# Tuning an antibody against a Pseudonocardia stress response protein

The target is an Asp23/Gls24 family envelope stress response protein from Pseudonocardia, or possibly one domain of it: MTDPRPEHPDHLSVPLADAVRGCPGVVDLHGGPFGTVATHLPGRRVVGVRLGVDPGSAEWTGADDRRSTHVDVHVVGRHPHPIAEIADQVRAAVRGVIPDAGITVTVEDYR

The starting binder is an antibody Fv: VH: QVQLVQSGAEVKKPGASVKVSCKAFGYTFTDRMMHWVRQAPGQGLEWVGWIFPDPGITNYAQKFQGRVTMTRDTSISTAYMELSRLRSDDTAVYYCARRPEDNPGGYIWGQGTMVTVSS VL: DIQMTQSPSSVSASVGDRVTIACRASESVLSYLNWYQQRPGKAPQLLIYAASYLQSGVPSRFSGSGSGTDFTLTINSLQPEDFATYYCQQLYYQRWTFGGGTKLEIK

Predicted structure:
């Protein structure tokens, strides 16, 4: 009767990208050194945000098991914001969308 | 050019509900949070909450939990804020706001919708 | 939610004066702090974002400083158009709160 598992959370890549682009120290999202960091949605590609589960997880096991969600974010940093401050801003932005996510932030460029 | 156009002024009785609309022009409606803020006459600014149109995620200020509902119709690029069980202290101008494409700290605001709650 | 305490609530000043407005957060908001100017009957307009960066088109007599919990807006050499109400806003975790405002009036 209930929906015991949600669909894969790839739709959250859109609000995540918006939140990250709103960070004062972020110029834009970045696709990584090889252009491969992205989330692919029907008819759309969200650059610089990659969603996954903790290493070793095979599938969703519960409706609200967001603690297994990992967000990988690659950005272009904005001079003169310190790199550590940029990373903190991005983590706060991601947590504003997914409160319990594991988060990896990579600053690929600095302008 | 991004523009937010809100519905017209409303007069309501205590206990009623009001639903304010905010239509977005010039950008993809679904890729930005829409915030709602109110301001009572002669008073400061008060955040009500936000909605992310797709997939419809919401986040409300604690003060409004249980009285506010934010919705959207993506086919007409319109967000809605509904406030129920109105009181006289809900009299305010209600604004929608969203981030423009290139400004990391700024927001574009709608023109405001005056809601008056009086007997 | 994070409370923003703004002081003073009003100030009287003359054209040419320097005015300082303070804003304090109940917990750290990093640099997620904006300053707005609001004229009667208008929506707020952004002056300063990220605590210290001037919005495009804002005169250089406006400046912002601070990080964490304590923030300051400074207006050097007040002009007639600067008499308005000023608000700080924190945007941490995309949950907004505003200071109570500072009304700047002509002495």
């Amino acid at each position: 009767m209930t929906d015991p598992r949600p669909e894969h959370p790839d739709h959250l890549s859109v609000p995540l990208a918006d939140a990250v682009r709103g960070c004062p120290g972020v110029v834009d999202l970045h696709g990584g050194p090889f252009g491969t960091v992205a989330t692919h949605l029907p008819g759309r590609r969200v650059v610089g945000v990659r969603l996954g589960v903790d290493p070793g997880s095979a599938e969703w096991t519960g409706a609200d098991d967001r603690r297994s969600t990992h967000v990988d974010v690659h950005v272009v940093g904005r001079h003169p914001h310190p790199i550590a401050e940029i990373a903190d801003q991005v983590r706060a932005a991601v947590r504003g969308v997914i409160p319990d996510a594991g988060i990896t932030v990579t600053v690929e460029d600095y302008r | 050019q991004v523009q937010l156009v809100q519905s017209g002024a409303e007069v309501k009785k205590p206990g009623a509900s009001v639903k304010v609309s905010c239509k977005a022009f010039g950008y993809t409606f679904t890729d930005r949070m829409m915030h709602w803020v109110r301001q009572a006459p002669g008073q400061g600014l008060e955040w009500v909450g936000w909605i992310f149109p797709d997939p419809g995620i919401t986040n409300y200020a604690q003060k409004f939990q249980g009285r506010v509902t934010m919705t959207r119709d993506t086919s007409i690029s319109t967000a809605y804020m509904e406030l129920s069980r109105l009181r006289s202290d809900d009299t305010a101008v209600y604004y929608c706001a969203r981030r423009p494409e290139d400004n990391p700290g700024g927001y574009i605001w709608g023109q405001g919708t005056m809601v008056t709650v009086s007997s | 939610d994070i409370q923003m305490t703004q002081s003073p609530s009003s100030v009287s000043a003359s054209v040419g004066d320097r005015v300082t407005i303070a804003c304090r957060a109940s917990e750290s908001v990093l640099s997620y702090l904006n300053w707005y100017q609001q004229r009667p009957g208008k929506a707020p307009q952004l002056l300063i974002y990220a605590a210290s960066y001037l919005q495009s088109g804002v005169p250089s007599r406006f400046s912002g400083s601070g990080s964490g919990t304590d923030f300051t807006l400074t207006i050097n050499s007040l002009q007639p158009e600067d008499f308005a109400t000023y608000y700080c806003q924190q945007l941490y975790y995309q949950r907004w709160t505003f200071g109570g405002g500072t009304k700047l009036e002509i002495k």

Binder residues carry H: or L: for the heavy or light chain, numbered sequentially along each chain. Residues without a prefix, such as H81, belong to the target. All structures and binding effects here are computed, not measured.

The site is largely helical. The heavy chain meets V14, P15, D18, R21 and G22, with H:R32 and H:R99 forming salt bridges to D18. The light chain covers loop residues P24 and H81 and the helical stretch from D88 to G96. Each step mutates the parent sequence, the best design so far, and is compared with it.

## Step 1: H:M33Y/H:F52L

Should we prioritize H:M33Y/H:F52L? No, predicted binding falls sharply. In the parent, H:M33 makes a backbone hydrogen bond with D18, and H:F52 rests on V14, P15 and D18. The variant cannot be placed reliably, so its contacts are unknown and neither mutation can be singled out.

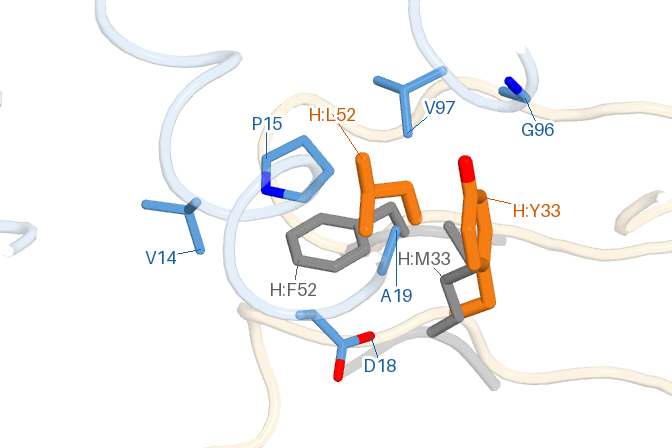
H:M33Y/H:F52L overlaid on the parent's pose, with old side chains in gray, new ones in orange and target residues, including V14, P15 and D18, in blue. Here and below, any dashes link polar atoms that lie close in one sampled model; a bond that most other predictions lack is treated as absent in the text.

## Step 2: H:N103K

How does predicted affinity change with H:N103K? It falls. H:N103 has no stable contact to lose, and the variant's binding position is uncertain, so the contacts leave this result unexplained.

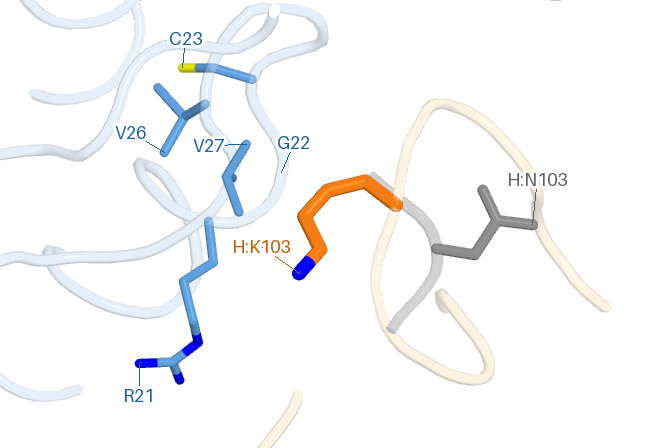
H:N103K with target R21, G22 and C23.

## Step 3: H:D31K/L:Y53Q

How does H:D31K/L:Y53Q bind compared with the parent sequence? Much more weakly, by prediction. H:D31 grazes V14, D18 and R44, while L:Y53 lies against H81 and hydrogen-bonds to it. No dependable pose emerges for the variant. Lysine might repel R44, or the tyrosine might be missed.

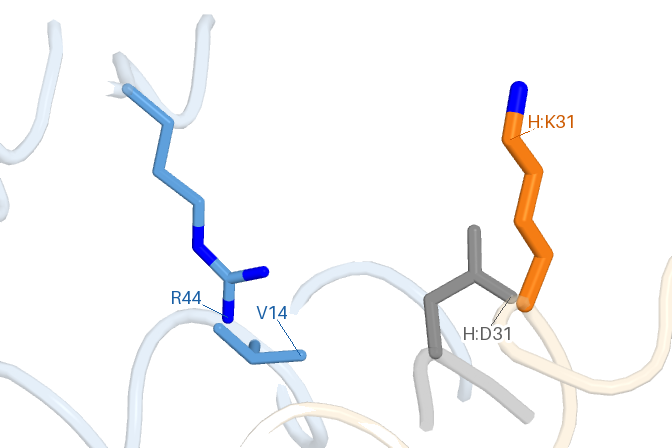
H:D31K with target V14 and R44.

## Step 4: H:M33F

Say we engineer in H:M33F: gain, loss or no real change? A large predicted gain. Phenylalanine keeps the backbone hydrogen bond with D18 and adds packing against P15, D18 and A19. H:P55 and H:I57 also settle onto P15. A rigid ring probably covers this helix face better than flexible methionine. The variant becomes the parent sequence.

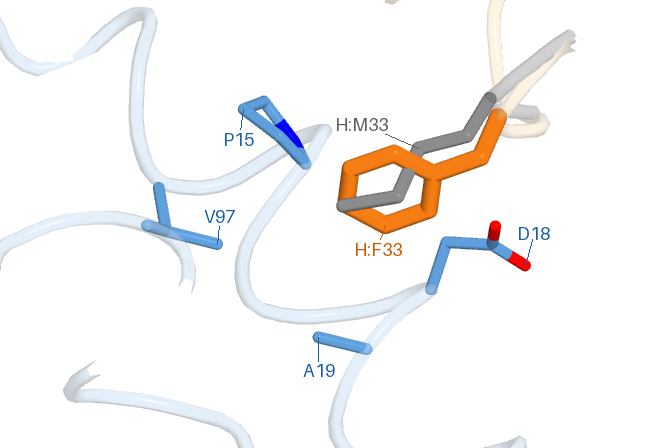
H:M33F with target P15, D18 and A19.

## Step 5: H:I57L

Is H:I57L worth prioritizing? Not particularly, as predicted binding is about the same. Isoleucine packs against P15, whereas leucine only brushes L12 and V97. That P15 contact appears dispensable here, and the parent stays.

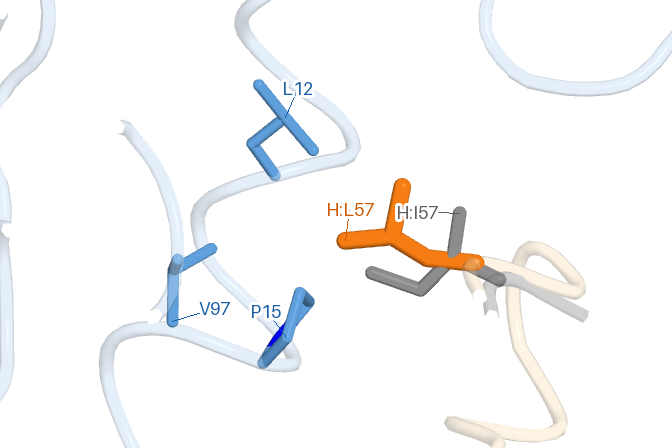
H:I57L with target L12, P15 and V97.

## Step 6: H:R99W

What does H:R99W do to predicted affinity? It lowers it. Arginine forms a salt bridge with D18, hydrogen-bonds to its backbone and lies along R21 and G22. Tryptophan keeps only the G22 contact, and H:P55 leaves H11 and P15. A neutral ring seems a poor substitute for the charge pair.

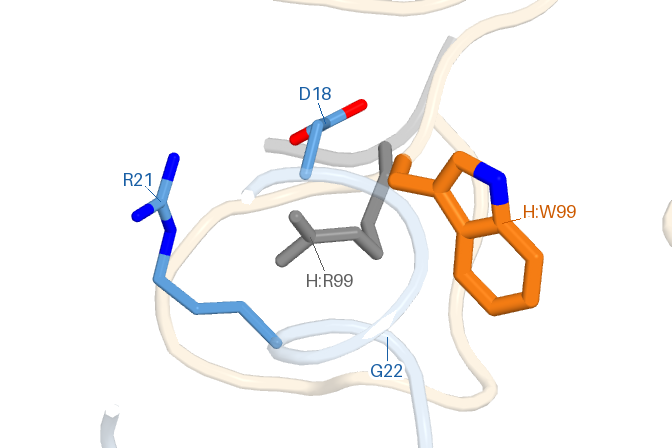
H:R99W with target D18, R21 and G22.

## Step 7: L:Y53Q/L:Q94I

How does L:Y53Q/L:Q94I compare with the parent? It is predicted to bind far more weakly. L:I94 turns a glancing contact with G96 into packing, but L:Q53 loses hold of H81. H:P55 also slips from P15, and L:Y93 from R95. Both variants carrying L:Y53Q fare badly, which suggests the tyrosine matters without isolating it.

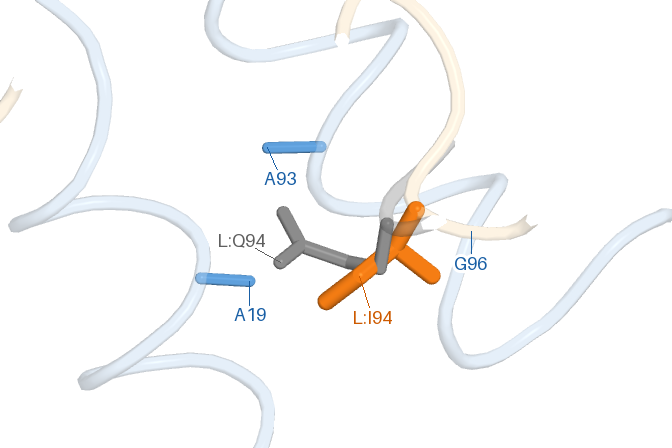
L:Q94I with target A19, A93 and G96.

## Step 8: H:F52Y/L:Y93F

Suppose we introduce H:F52Y/L:Y93F: gain, loss or neither? A large computed loss. H:Y52 covers V14, P15 and D18 as phenylalanine does, while L:F93 keeps A92 but drops R95. Burying a hydroxyl at H:52 could be costly, but these modest contact changes do not explain so large a fall.

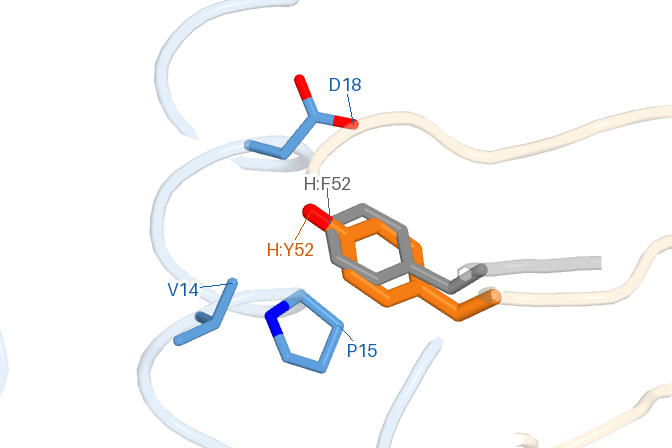
H:F52Y with target V14, P15 and D18.

## Step 9: H:F33I/H:R99K

Should H:F33I/H:R99K be a priority? No, predicted binding drops steeply. The mutations replace both the ring over P15 and A19 and the arginine paired with D18, leaving no trustworthy pose. Preserving hydrophobicity and charge is apparently not enough, so shape may matter at one or both positions.

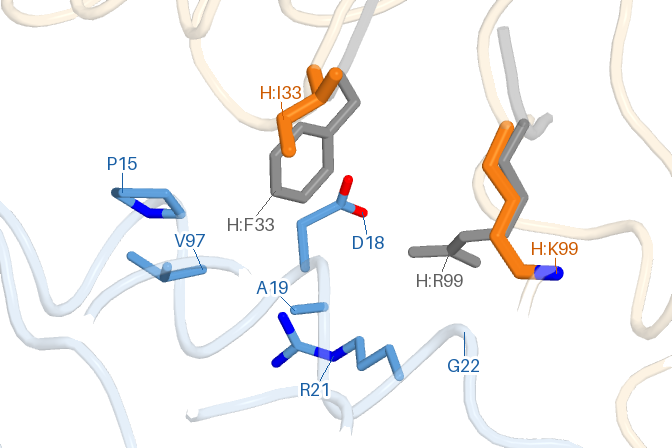
H:F33I/H:R99K overlaid on the parent's pose, with target P15, D18, A19 and R21.

## Step 10: H:P55V/H:D102G

How does predicted affinity respond to H:P55V/H:D102G? It rises. Valine contacts H11 and P15 as proline does, and H:102 has no lasting contact before or after. Elsewhere, H:R32 gains packing against D18 and H:D54 against V14, while H:R99 loses its hydrogen bond to the D18 backbone. Either mutation might let the loops settle more comfortably. Both are carried forward.

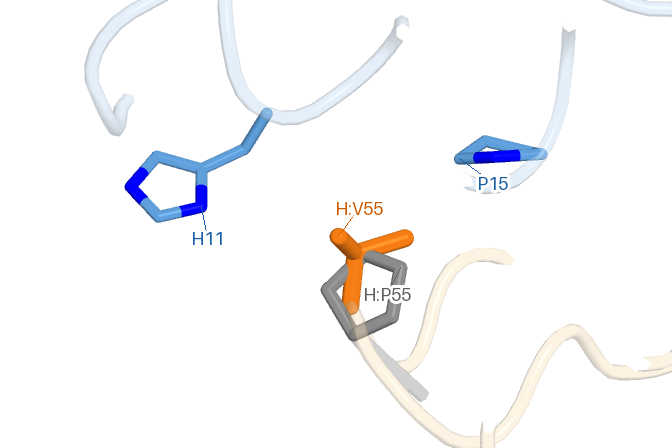
H:P55V with target H11 and P15.

## Step 11: H:V55Y

How does H:V55Y bind relative to the parent sequence? More weakly, in the prediction. Tyrosine retains H11, reaches P6 and V14, and hydrogen-bonds to H11 and R44, but gives up P15. A compact fit against P15 may be worth more than polar contacts that compete with water.

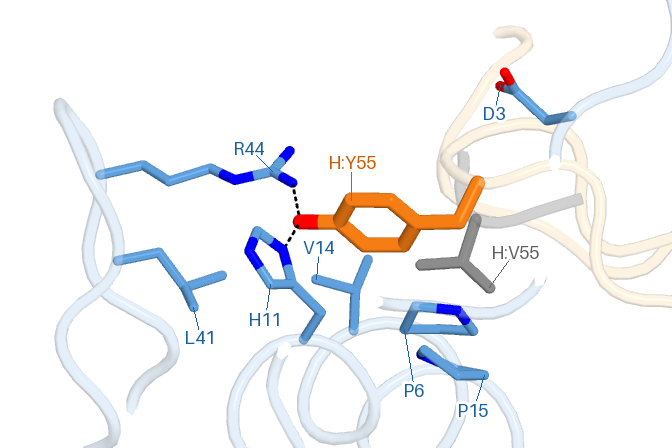
H:V55Y with target P6, H11, V14, P15 and R44.

## Step 12: H:F52L/H:G56Y

Say we build H:F52L/H:G56Y: gain, loss or no real change? A large predicted loss. The ring over V14, P15 and D18 goes, and a glycine with no regular target contact becomes bulky. The variant's placement is unreliable, so lost packing and loop strain are only possible explanations.

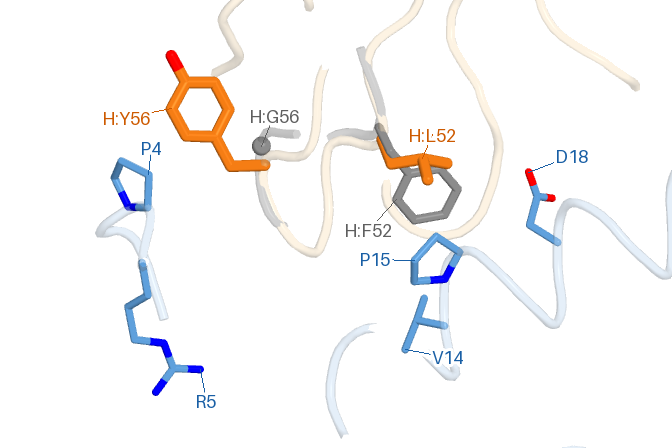
H:F52L/H:G56Y with target R5, V14, P15 and D18.

## Step 13: L:Y32N/L:Q94F

Should we put L:Y32N/L:Q94F on the shortlist? Yes, predicted binding rises. L:N32 keeps the packing against P24 and Q89, and hydrogen-bonds to Q89 where tyrosine bonds to its backbone. L:F94 rests on A19, which glutamine only skims. H:G105 gains a backbone-to-backbone hydrogen bond with G22, H:I57 reaches L12 and L:L30 reaches E85, though H:R32 and L:Y53 lose some packing. A small amide plausibly suits Q89, and a ring the nonpolar A19, but their effects cannot be separated. Both join the parent sequence.

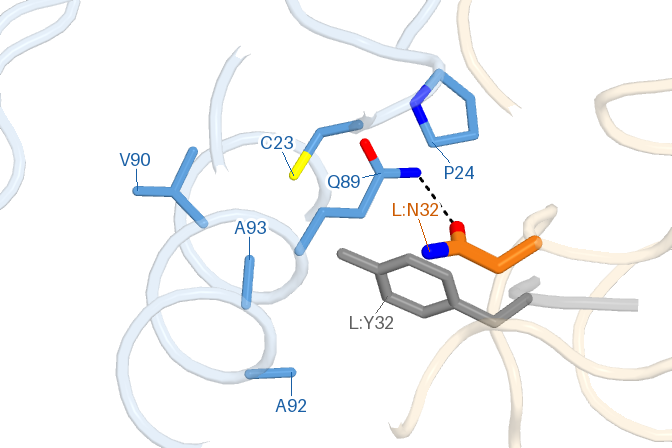
L:Y32N with target P24, Q89 and A92.

## Step 14: H:D31H/H:R99E

Where does predicted affinity go with H:D31H/H:R99E? Sharply down. H:31 stays peripheral, but H:E99 loses the D18 salt bridge and R21 packing, and merely grazes G22. The H:G105 hydrogen bond also disappears. Placing a negative charge near D18 is the likely problem, though the histidine may contribute.

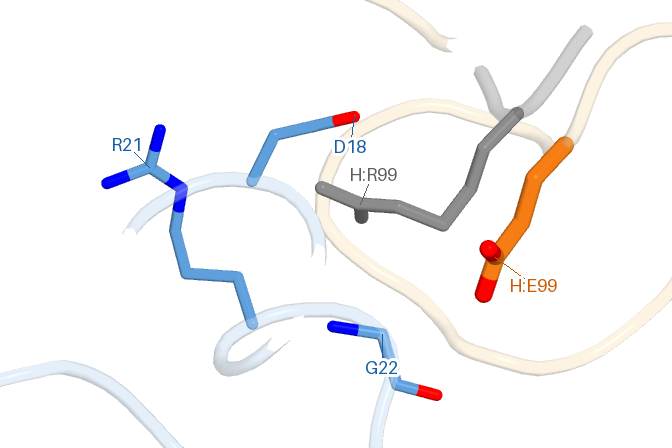
H:R99E with target D18, R21 and G22.

## Step 15: H:R32S/H:F52Y

How does H:R32S/H:F52Y bind next to the parent? Its modelled binding is weaker. Serine gives up arginine's salt bridge and hardly reaches D18, while tyrosine again preserves the contacts at H:52. L:Y53 also loses its hydrogen bond to H81. The missing charge, the added hydroxyl or both could be responsible.

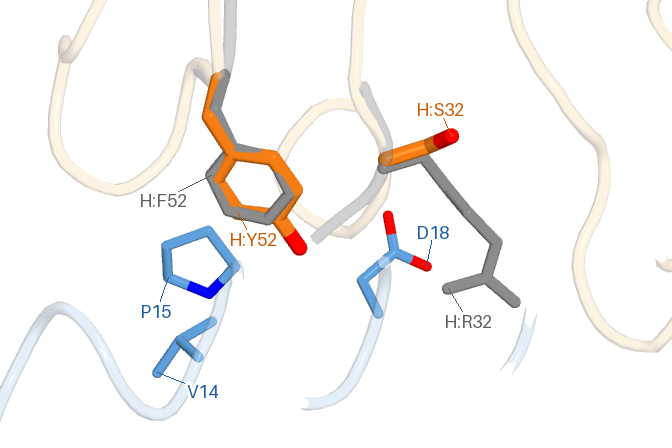
H:R32S/H:F52Y with target V14, P15 and D18.

## Step 16: L:Y92L

If we make L:Y92L, is it a gain, a loss or no real change? No real change is predicted. Leucine sits against A92 as tyrosine does, suggesting the ring is optional. L:Y93 gains packing with A92 and R95, perhaps offsetting the hydrogen bonds to Q89 that L:S31 and L:N32 lose. The parent stays.

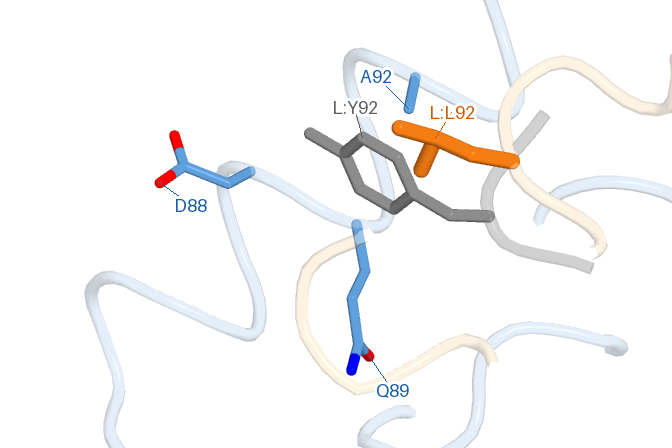
L:Y92L with target D88, Q89 and A92.

## Step 17: H:I57L/H:G106L

Does H:I57L/H:G106L deserve priority? No, predicted binding falls a long way. H:L57 trades packing against L12 and P15 for faint contacts, and H:106 has no firm contact in either form. The pose shifts, with H:D54, H:V55 and H:R99 losing packing. H:I57L alone is neutral in an earlier parent, so replacing the glycine may distort its loop, though the background has also changed.

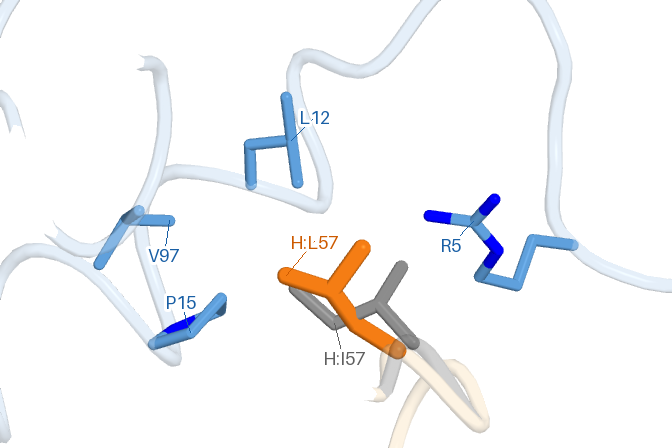
H:I57L with target R5, L12, P15 and V97.

## Step 18: H:F52M/L:S31D

What happens to predicted affinity with H:F52M/L:S31D? It falls sharply. The parent's H:F52 covers V14, P15 and D18, and L:S31 hydrogen-bonds to Q89, but the variant finds no convincing pose. Methionine may fit less well than the ring, or aspartate may be unwelcome near acidic E85 and D88.

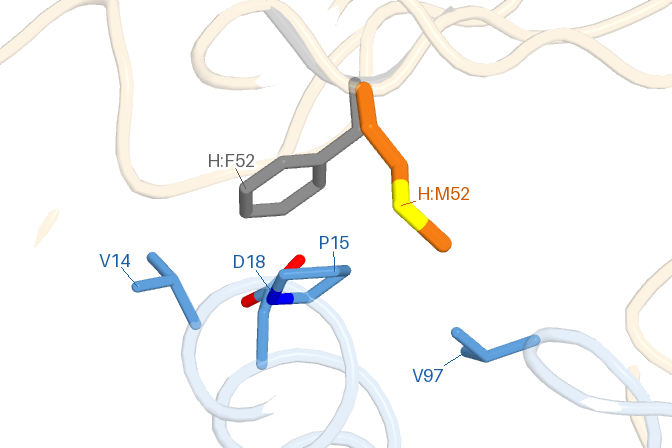
H:F52M overlaid on the parent's pose, with target V14, P15 and D18.

## The resulting design

The best design carries H:M33F/H:P55V/H:D102G/L:Y32N/L:Q94F and is predicted to bind far better than the start.

Its sequence is: VH: QVQLVQSGAEVKKPGASVKVSCKAFGYTFTDRFMHWVRQAPGQGLEWVGWIFPDVGITNYAQKFQGRVTMTRDTSISTAYMELSRLRSDDTAVYYCARRPEGNPGGYIWGQGTMVTVSS VL: DIQMTQSPSSVSASVGDRVTIACRASESVLSNLNWYQQRPGKAPQLLIYAASYLQSGVPSRFSGSGSGTDFTLTINSLQPEDFATYYCQQLYYFRWTFGGGTKLEIK

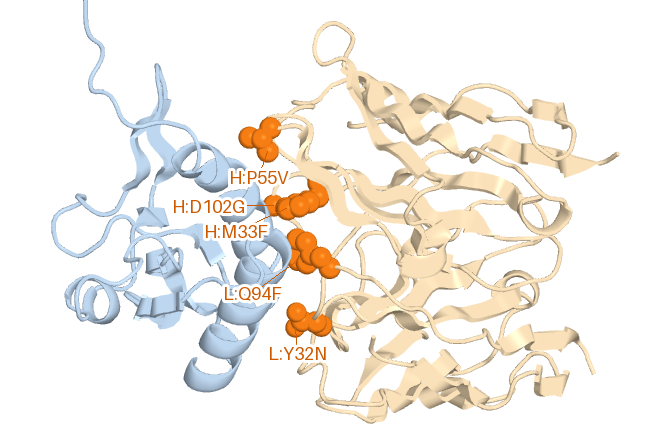
The whole final complex, with the target in pale blue, the binder in pale orange and side chains that differ from the start as orange spheres.

## What this target wants from a binder

The predictions favor nonpolar cover over V14, P15 and A19, together with positive charge at D18. Phenylalanine at H:33 and arginine at H:99 have the clearest support, each from a single mutation. Paired mutations also argue for keeping H:F52 and H:R32. Nearby, compact valine at H:55 fits against H11 and P15, and acidic H:D54 pairs with R44.

On the light chain, the favored design offers Q89 the small polar side chains of L:S31 and L:N32, gives H81 a hydrogen bond from L:Y53 and lays L:F94 against A19, although none of these is tested alone. Either tyrosine or leucine serves at L:92.

The predictions disfavor tyrosine at H:55 and tryptophan at H:99. Less directly, they warn against replacing H:F52 even conservatively, putting acidic residues at H:99 or L:31, and swapping the glycines at H:56 and H:106 for bulky side chains.